Scientist: The target is a MarR family transcriptional regulator from Actinomycetes, and the site is a mostly helical surface with hydrophobic patches and several arginines.

Target sequence: MTETRSLEPEEWEFWDTWMRAQRLLTRELERGLQRACDISKAEFSVLVTLWQAAGREMRVGELSESLDWDKSRVSHQLTRMEKRGFVKRTQYGADGRRAGIGLTAEGRRAAQSAVLVHGGNIRRHFLDSLTPEQASVIRAWSEQAVDSLDPHRGETAGDDAVRQGAER

Starting minibinder, 84 residues: SKSFEEELEEYLFENPEAAKVLIEDIGEELGYGGEFEELLDSMDSEQLVAFYKELMESADEEEKEKARNAFDMLFDDILKYDIQ

In silico complex, binder last:
């Protein structure tokens, strides 16, 4: 009789524990941004993406692609963030009516604060809980997983283009 | 919860090479390019943070605005990583 390929009970327990740990950490980091900066994960994503763009602004279509959000979600989020004073609509390009979005002065400060808060919470909730041995093993496994699963592995220029919403 | 200034000072303490670069970049924006380099190389993390704080405390609002680009470069460097 051919053995099935199902996981053993101990393997299921390990997978369950690992998945639960990942979800709990992610939730704690999101709660940390909300508590300290009064911003959501979605707002954080927009702020960081715009910070990384040249001139702290980009075309709305490029933002949609970088975030992997449909146009409706992007439009709704930007409207809320505009009301909060984090972003402003811009116009640029040869036509003069192309839609752009950029950080305001308040949006720049919000991005800076959120980045430092988020980094401190990564240290507090993830890094500080690890022994040096645990950190070494997790780093090695993480690198192996990225190398195995990332379709763009080993391509630095392509990675930058994808992150900045390069046209193609 | 910690203020932005407290979070930044903690980051600089833990990252002395970043602190040296930030201080040098501030100095360059304020017209002191190259004058800090040897002094900063002799400092430990605590001394670097103290020097940064004194530099910013002595700066007026116009000087702080000139230094904005140095801060932009610091956060550009942090954000070269996918932190989300």
């Amino acid at each position: 009789m051919t053995e099935t390929r199902s996981l053993e009970p101990e393997e299921w327990e390990f997978w369950d524990t690992w998945m639960r740990a990942q979800r709990l950490l992610t939730r704690e980091l999101e709660r940390g941004l909300q508590r300290a900066c009064d911003i959501s994960k979605a707002e954080f994503s927009v702020l960081v993406t715009l910070w990384q763009a040249a001139g702290r602004e980009m075309r709305v279509g490029e933002l949609s692609e970088s975030l992997d959000w449909d146009k409706s979600r992007v439009s709704h989020q930007l409207t809320r963030m505009e009301k909060r004073g984090f972003v402003k609509r811009t116009q640029y390009g040869a036509d003069g009516r192309r839609a752009g979005i950029g950080l305001t002065a308040e949006g720049r400060r919000a991005a800076q604060s959120a980045v430092l808060v988020h980094g401190g919470n990564i240290r507090r909730h993830f890094l500080d809980s690890l022994t040096p041995e645990q950190a070494s093993v997790i780093r090695a496994w993480s690198e192996q997983a990225v190398d195995s699963l990332d379709p763009h592995r080993g391509e630095t220029a392509g990675d930058d283009a994808v992150r900045q919403g390069a046209e193609r | 919860s910690k203020s932005f200034e407290e979070e930044l000072e903690e980051y600089l303490f833990e990252n002395p090479e970043a602190a040296k670069v930030l201080i040098e970049d501030i100095g360059e924006e304020l017209g002191y390019g190259g004058e800090f380099e040897e002094l900063l190389d002799s400092m430990d993390s605590e001394q670097l943070v103290a020097f940064y704080k004194e530099l910013m405390e002595s700066a007026d609002e116009e000087e702080k605005e000139k230094a904005r680009n140095a801060f932009d470069m610091l956060f550009d460097d942090i954000l070269k990583y996918d932190i989300q």

How do they meet?

Colleague: The binder uses helix 1, helix 5 and its C-terminal loop. All structures and binding changes here are computational predictions, not observations. Each trial makes replacements in the incumbent, the best binder so far, and is compared with it.

Scientist: What does I83V do?

Colleague: It scores about level with the start, which stays the incumbent. In the terminal loop, isoleucine rests against target F44 and V115. The shorter valine meets V48 instead and keeps the backbone hydrogen bond to H118, while binder F75 loses contact with V115.

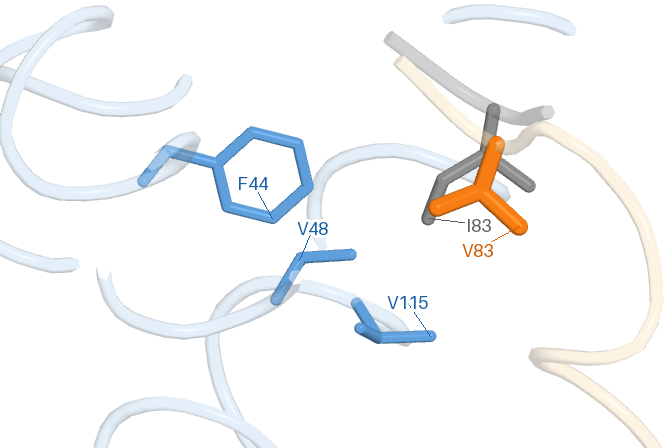
I83V, with the old side chain gray, the new one orange, and target F44, V48 and V115 blue. Each close-up shows one of several predicted models, with close polar atoms joined by dashes; the description keeps to bonds found in a majority of the models.

Scientist: And I78Y/D82F?

Colleague: That is a predicted loss. Binder I78 in helix 5 only grazes target V115 and L116, as loop residue D82 does R163. The variant cannot be placed reliably, so the contacts don't explain the cost of adding these rings.

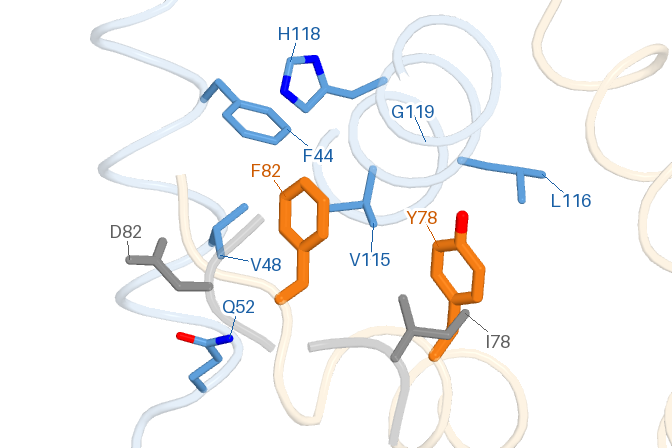
I78Y/D82F with target F44, V48, V115, L116 and H118.

Scientist: How about F4Y/D76Q?

Colleague: It is expected to hurt. F4 in helix 1 lies against target Q112, S113 and L116, while D76 in helix 5 hydrogen-bonds to W51 and forms a salt bridge with R56. The new arrangement is uncertain, but losing that charge or adding a hydroxyl to the ring could be responsible.

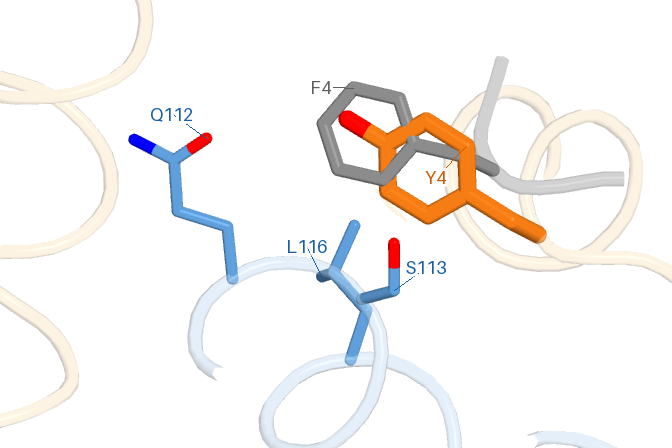
F4Y with target Q112, S113 and L116.

Scientist: What happens with L79Y?

Colleague: It scores far below the incumbent. This helix 5 leucine nestles among target V48, W51 and V115, with a backbone hydrogen bond to Q52. No dependable model emerges for tyrosine, which is plausibly too bulky and polar for that space.

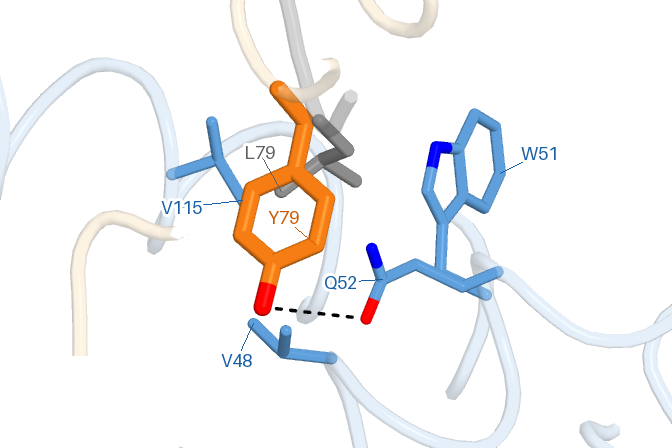
L79Y with target V48, W51, Q52 and V115.

Scientist: And F71I/Q84I?

Colleague: The pair gives a predicted gain and becomes the incumbent. Terminal Q84 touches target F44 and S45 and hydrogen-bonds to S45. Isoleucine gives up that bond but extends the packing to K41 and V48. Position 71 in helix 5 only brushes Q112 either way. Elsewhere, binder N15 gains a hydrogen bond to target R123 and binder I78 settles against V115, while binder I83 leaves F44. Broader nonpolar contact may explain the gain, though neither replacement is tested alone.

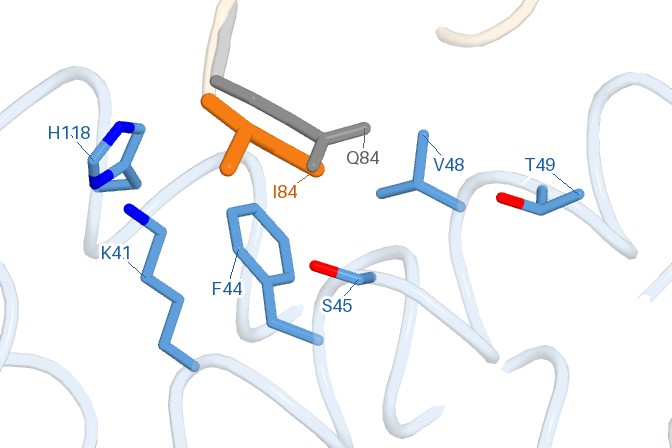
Q84I with target K41, F44, S45 and V48.

Scientist: What about N15E/D72M?

Colleague: It is computed to be strongly unfavorable. In the incumbent, loop residue N15 hydrogen-bonds to target R123, and D72 in helix 5 touches W51 and hydrogen-bonds to Q112. Methionine would probably forfeit the latter bond, but without a trustworthy structure the cause stays open.

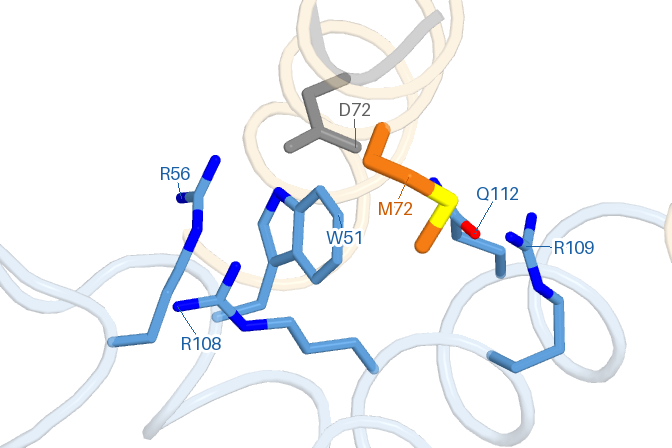
D72M, overlaid on the earlier design's pose, with target W51, R108 and Q112.

Scientist: How does F75N/I84F fare?

Colleague: It brings a large predicted loss. F75 in helix 5 spans target W51, Q112, V115 and L116, and I84 covers the patch around F44. The new contacts are unclear. Small, polar asparagine likely sacrifices hydrophobic packing, and phenylalanine might crowd the terminus.

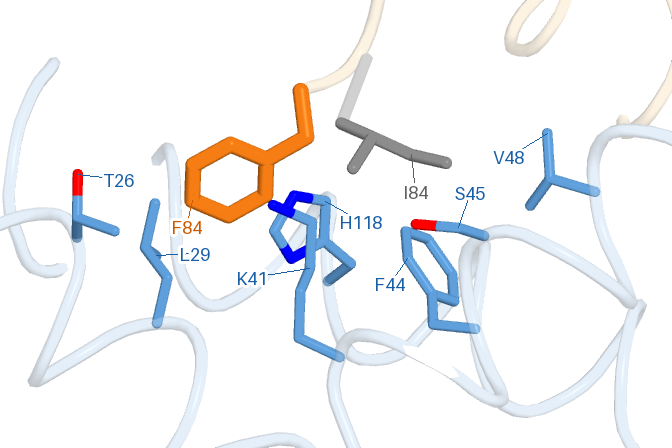
I84F with target K41, F44, S45 and V48.

Scientist: And L79M?

Colleague: The prediction is essentially unchanged, so the incumbent stays. Flexible, nonpolar methionine retains leucine's contacts and also reaches target A111. Binder I83 picks up V48, but binder F4 loses L116, so the changes may cancel.

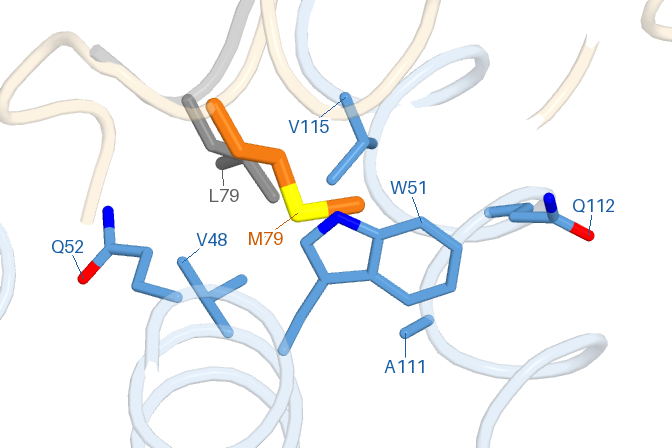
L79M with target V48, W51, A111 and V115.

Scientist: What does Y11F do?

Colleague: It is computed to be neutral and is not kept. Either ring in helix 1 leans on target L116, suggesting that the hydroxyl contributes little.

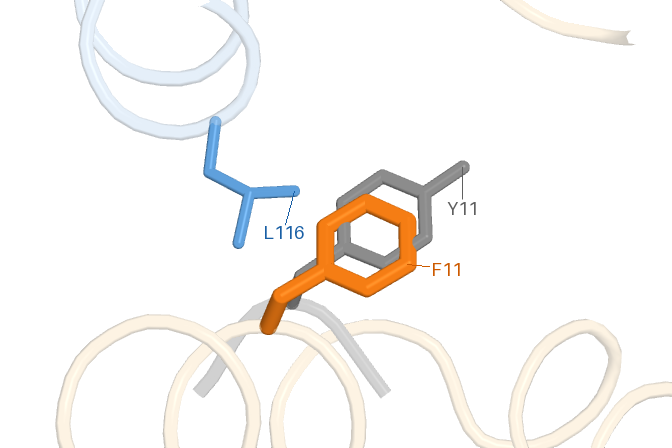
Y11F with target L116.

Scientist: How about F4L/D72E?

Colleague: This is predicted to destabilize the complex. Leucine at 4 keeps target Q112 but trades L116 for R109 and S113, and binder L8 also loses L116. Glutamate at 72 stays on W51, exchanging the Q112 hydrogen bond for a salt bridge with R56. Poorer coverage of L116 may matter, but the two effects cannot be separated.

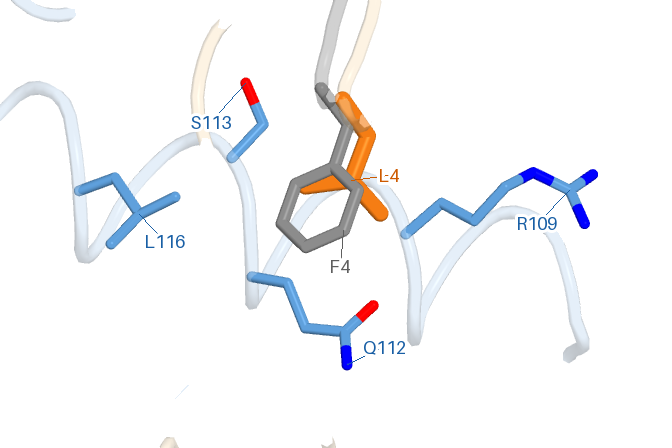
F4L with target R109, Q112, S113 and L116.

Scientist: And E7R/F75V?

Colleague: It is expected to hurt badly. E7 in helix 1 hydrogen-bonds to target S113 and touches L116. Where the new side chains sit is uncertain, but valine probably cannot bridge W51 and L116 as F75 does, and arginine brings positive charge to an arginine-rich site.

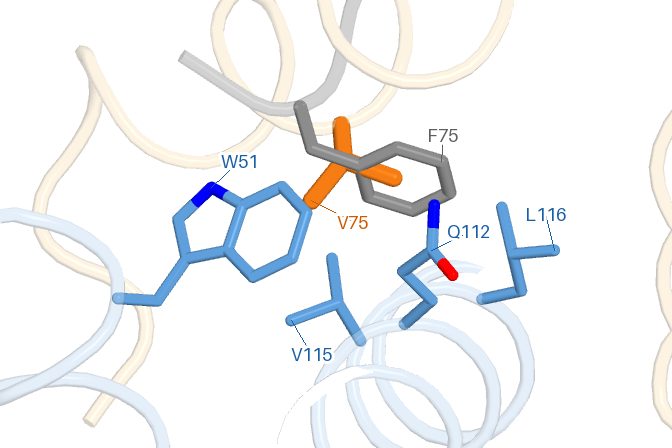
F75V with target W51, Q112, V115 and L116.

Scientist: What happens with E10A/D72F?

Colleague: It scores far below the incumbent. E10 in helix 1 has no persistent partner, whereas D72 engages target W51 and Q112. The variant has no reliable placement. Both trials with a hydrophobic residue at 72 fare poorly, hinting at a polar preference, although each includes another replacement.

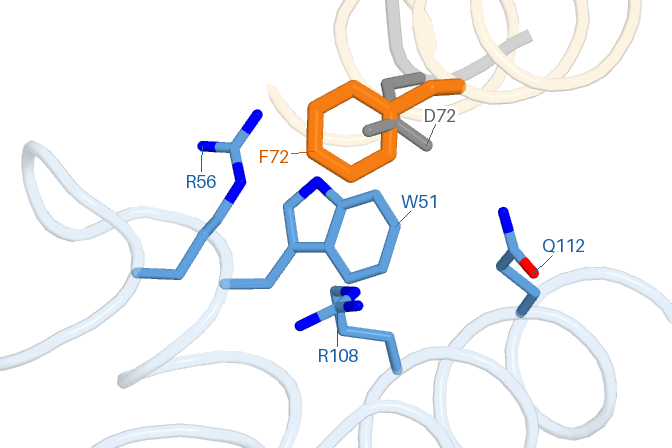
D72F with target W51, R56, R108 and Q112.

Scientist: What about L8M/E10D?

Colleague: There is no appreciable predicted change, and the incumbent stands. In helix 1, L8 presses on target L116, which methionine only skims, and position 10 still lacks a regular partner. Binder N15 loses its bond to R123, and binder R68 approaches the like-charged target R108, apparently at little net cost.

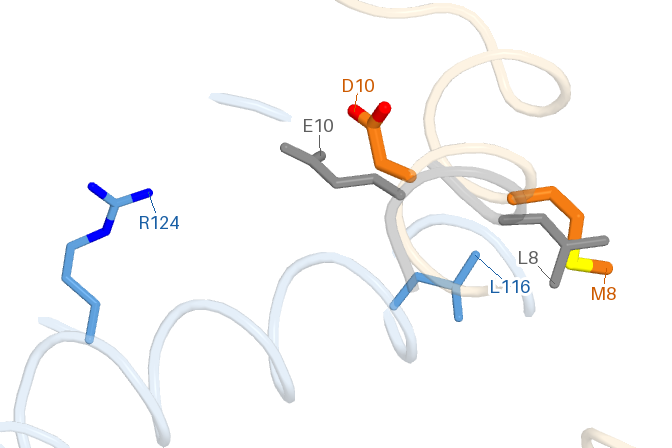
L8M/E10D with target L116 and R124.

Scientist: And E7L?

Colleague: It is predicted to stabilize the complex and is carried forward. Glutamate's hydrogen bond to target S113 gives way to leucine packing across S113, L116 and V117. A nonpolar side chain seems to suit this largely hydrophobic patch, even though binder N15 loses its bond to R123.

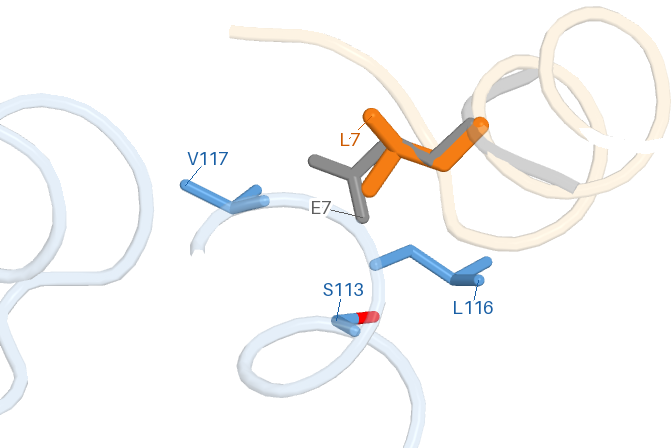
E7L with target S113, L116 and V117.

Scientist: How does L7R/I83V fare?

Colleague: The predicted loss is large. Arginine keeps target V117 and hydrogen-bonds to the A36 backbone, but abandons S113 and L116. Valine retains the backbone bond to H118 while trading packing against F44, V115 and H118 for V48. Binder I78 also loses V115. Since I83V alone is neutral in the starting design, L7R is the likelier cause.

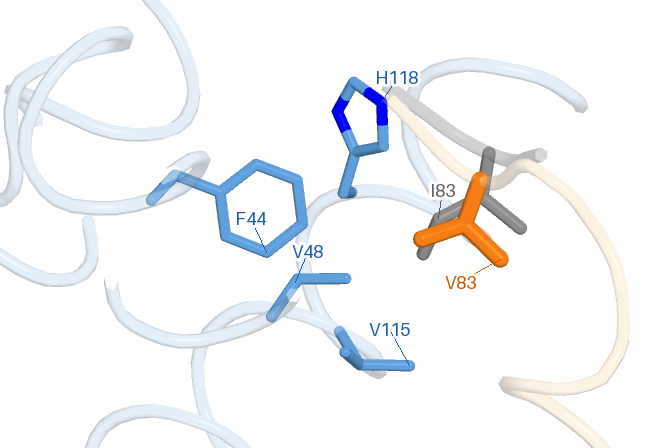
I83V with target F44, V48, V115 and H118.

Scientist: What about R68D/L79M?

Colleague: It scores above the incumbent and takes its place. R68 in helix 5 has no lasting contact, whereas aspartate forms a salt bridge with target R109. Methionine again adds A111 to leucine's contacts. Binder I83 shifts its packing from H118 to V48, and binder F4 loses L116. With L79M neutral in an earlier background, the charge reversal probably helps, though it is not tested alone.

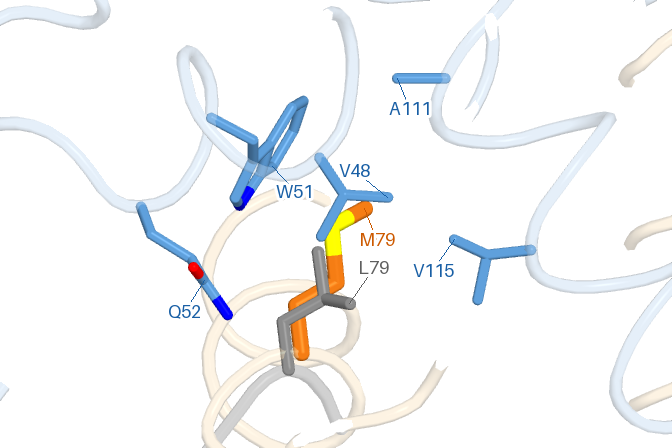
L79M with target V48, W51, Q52, A111 and V115.

Scientist: Which design ranks highest overall?

Colleague: The one carrying E7L/R68D/F71I/L79M/Q84I, which scores far above the start and has a confidently predicted interface.

Its sequence: SKSFEELLEEYLFENPEAAKVLIEDIGEELGYGGEFEELLDSMDSEQLVAFYKELMESADEEEKEKADNAIDMLFDDIMKYDII

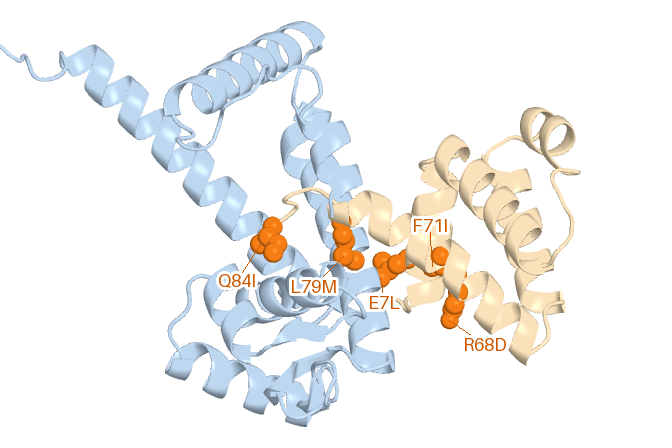
The whole final complex, with the target pale blue, the binder pale orange and side chains that differ from the start as orange spheres.

Scientist: So what does this target want from a binder?

Colleague: The predictions favor a hydrophobic face with acidic residues alongside. In helix 5, that means phenylalanine at 75 spanning target W51 and L116, and leucine or methionine at 79 among V48, W51 and V115. In helix 1, they favor leucine at 7 against L116 and V117, accompanied by F4 and an aromatic ring at 11. The terminal loop does well with isoleucines at 83 and 84, covering target F44, V48 and V115. Aspartates at 68, 72 and 76 pair with target R109, R108 and R56, respectively.

The clearest thing to avoid is tyrosine at 79. Paired replacements also argue, less directly, against arginine at 7, a smaller side chain at 75, hydrophobic residues at 72 and removing the charge at 76.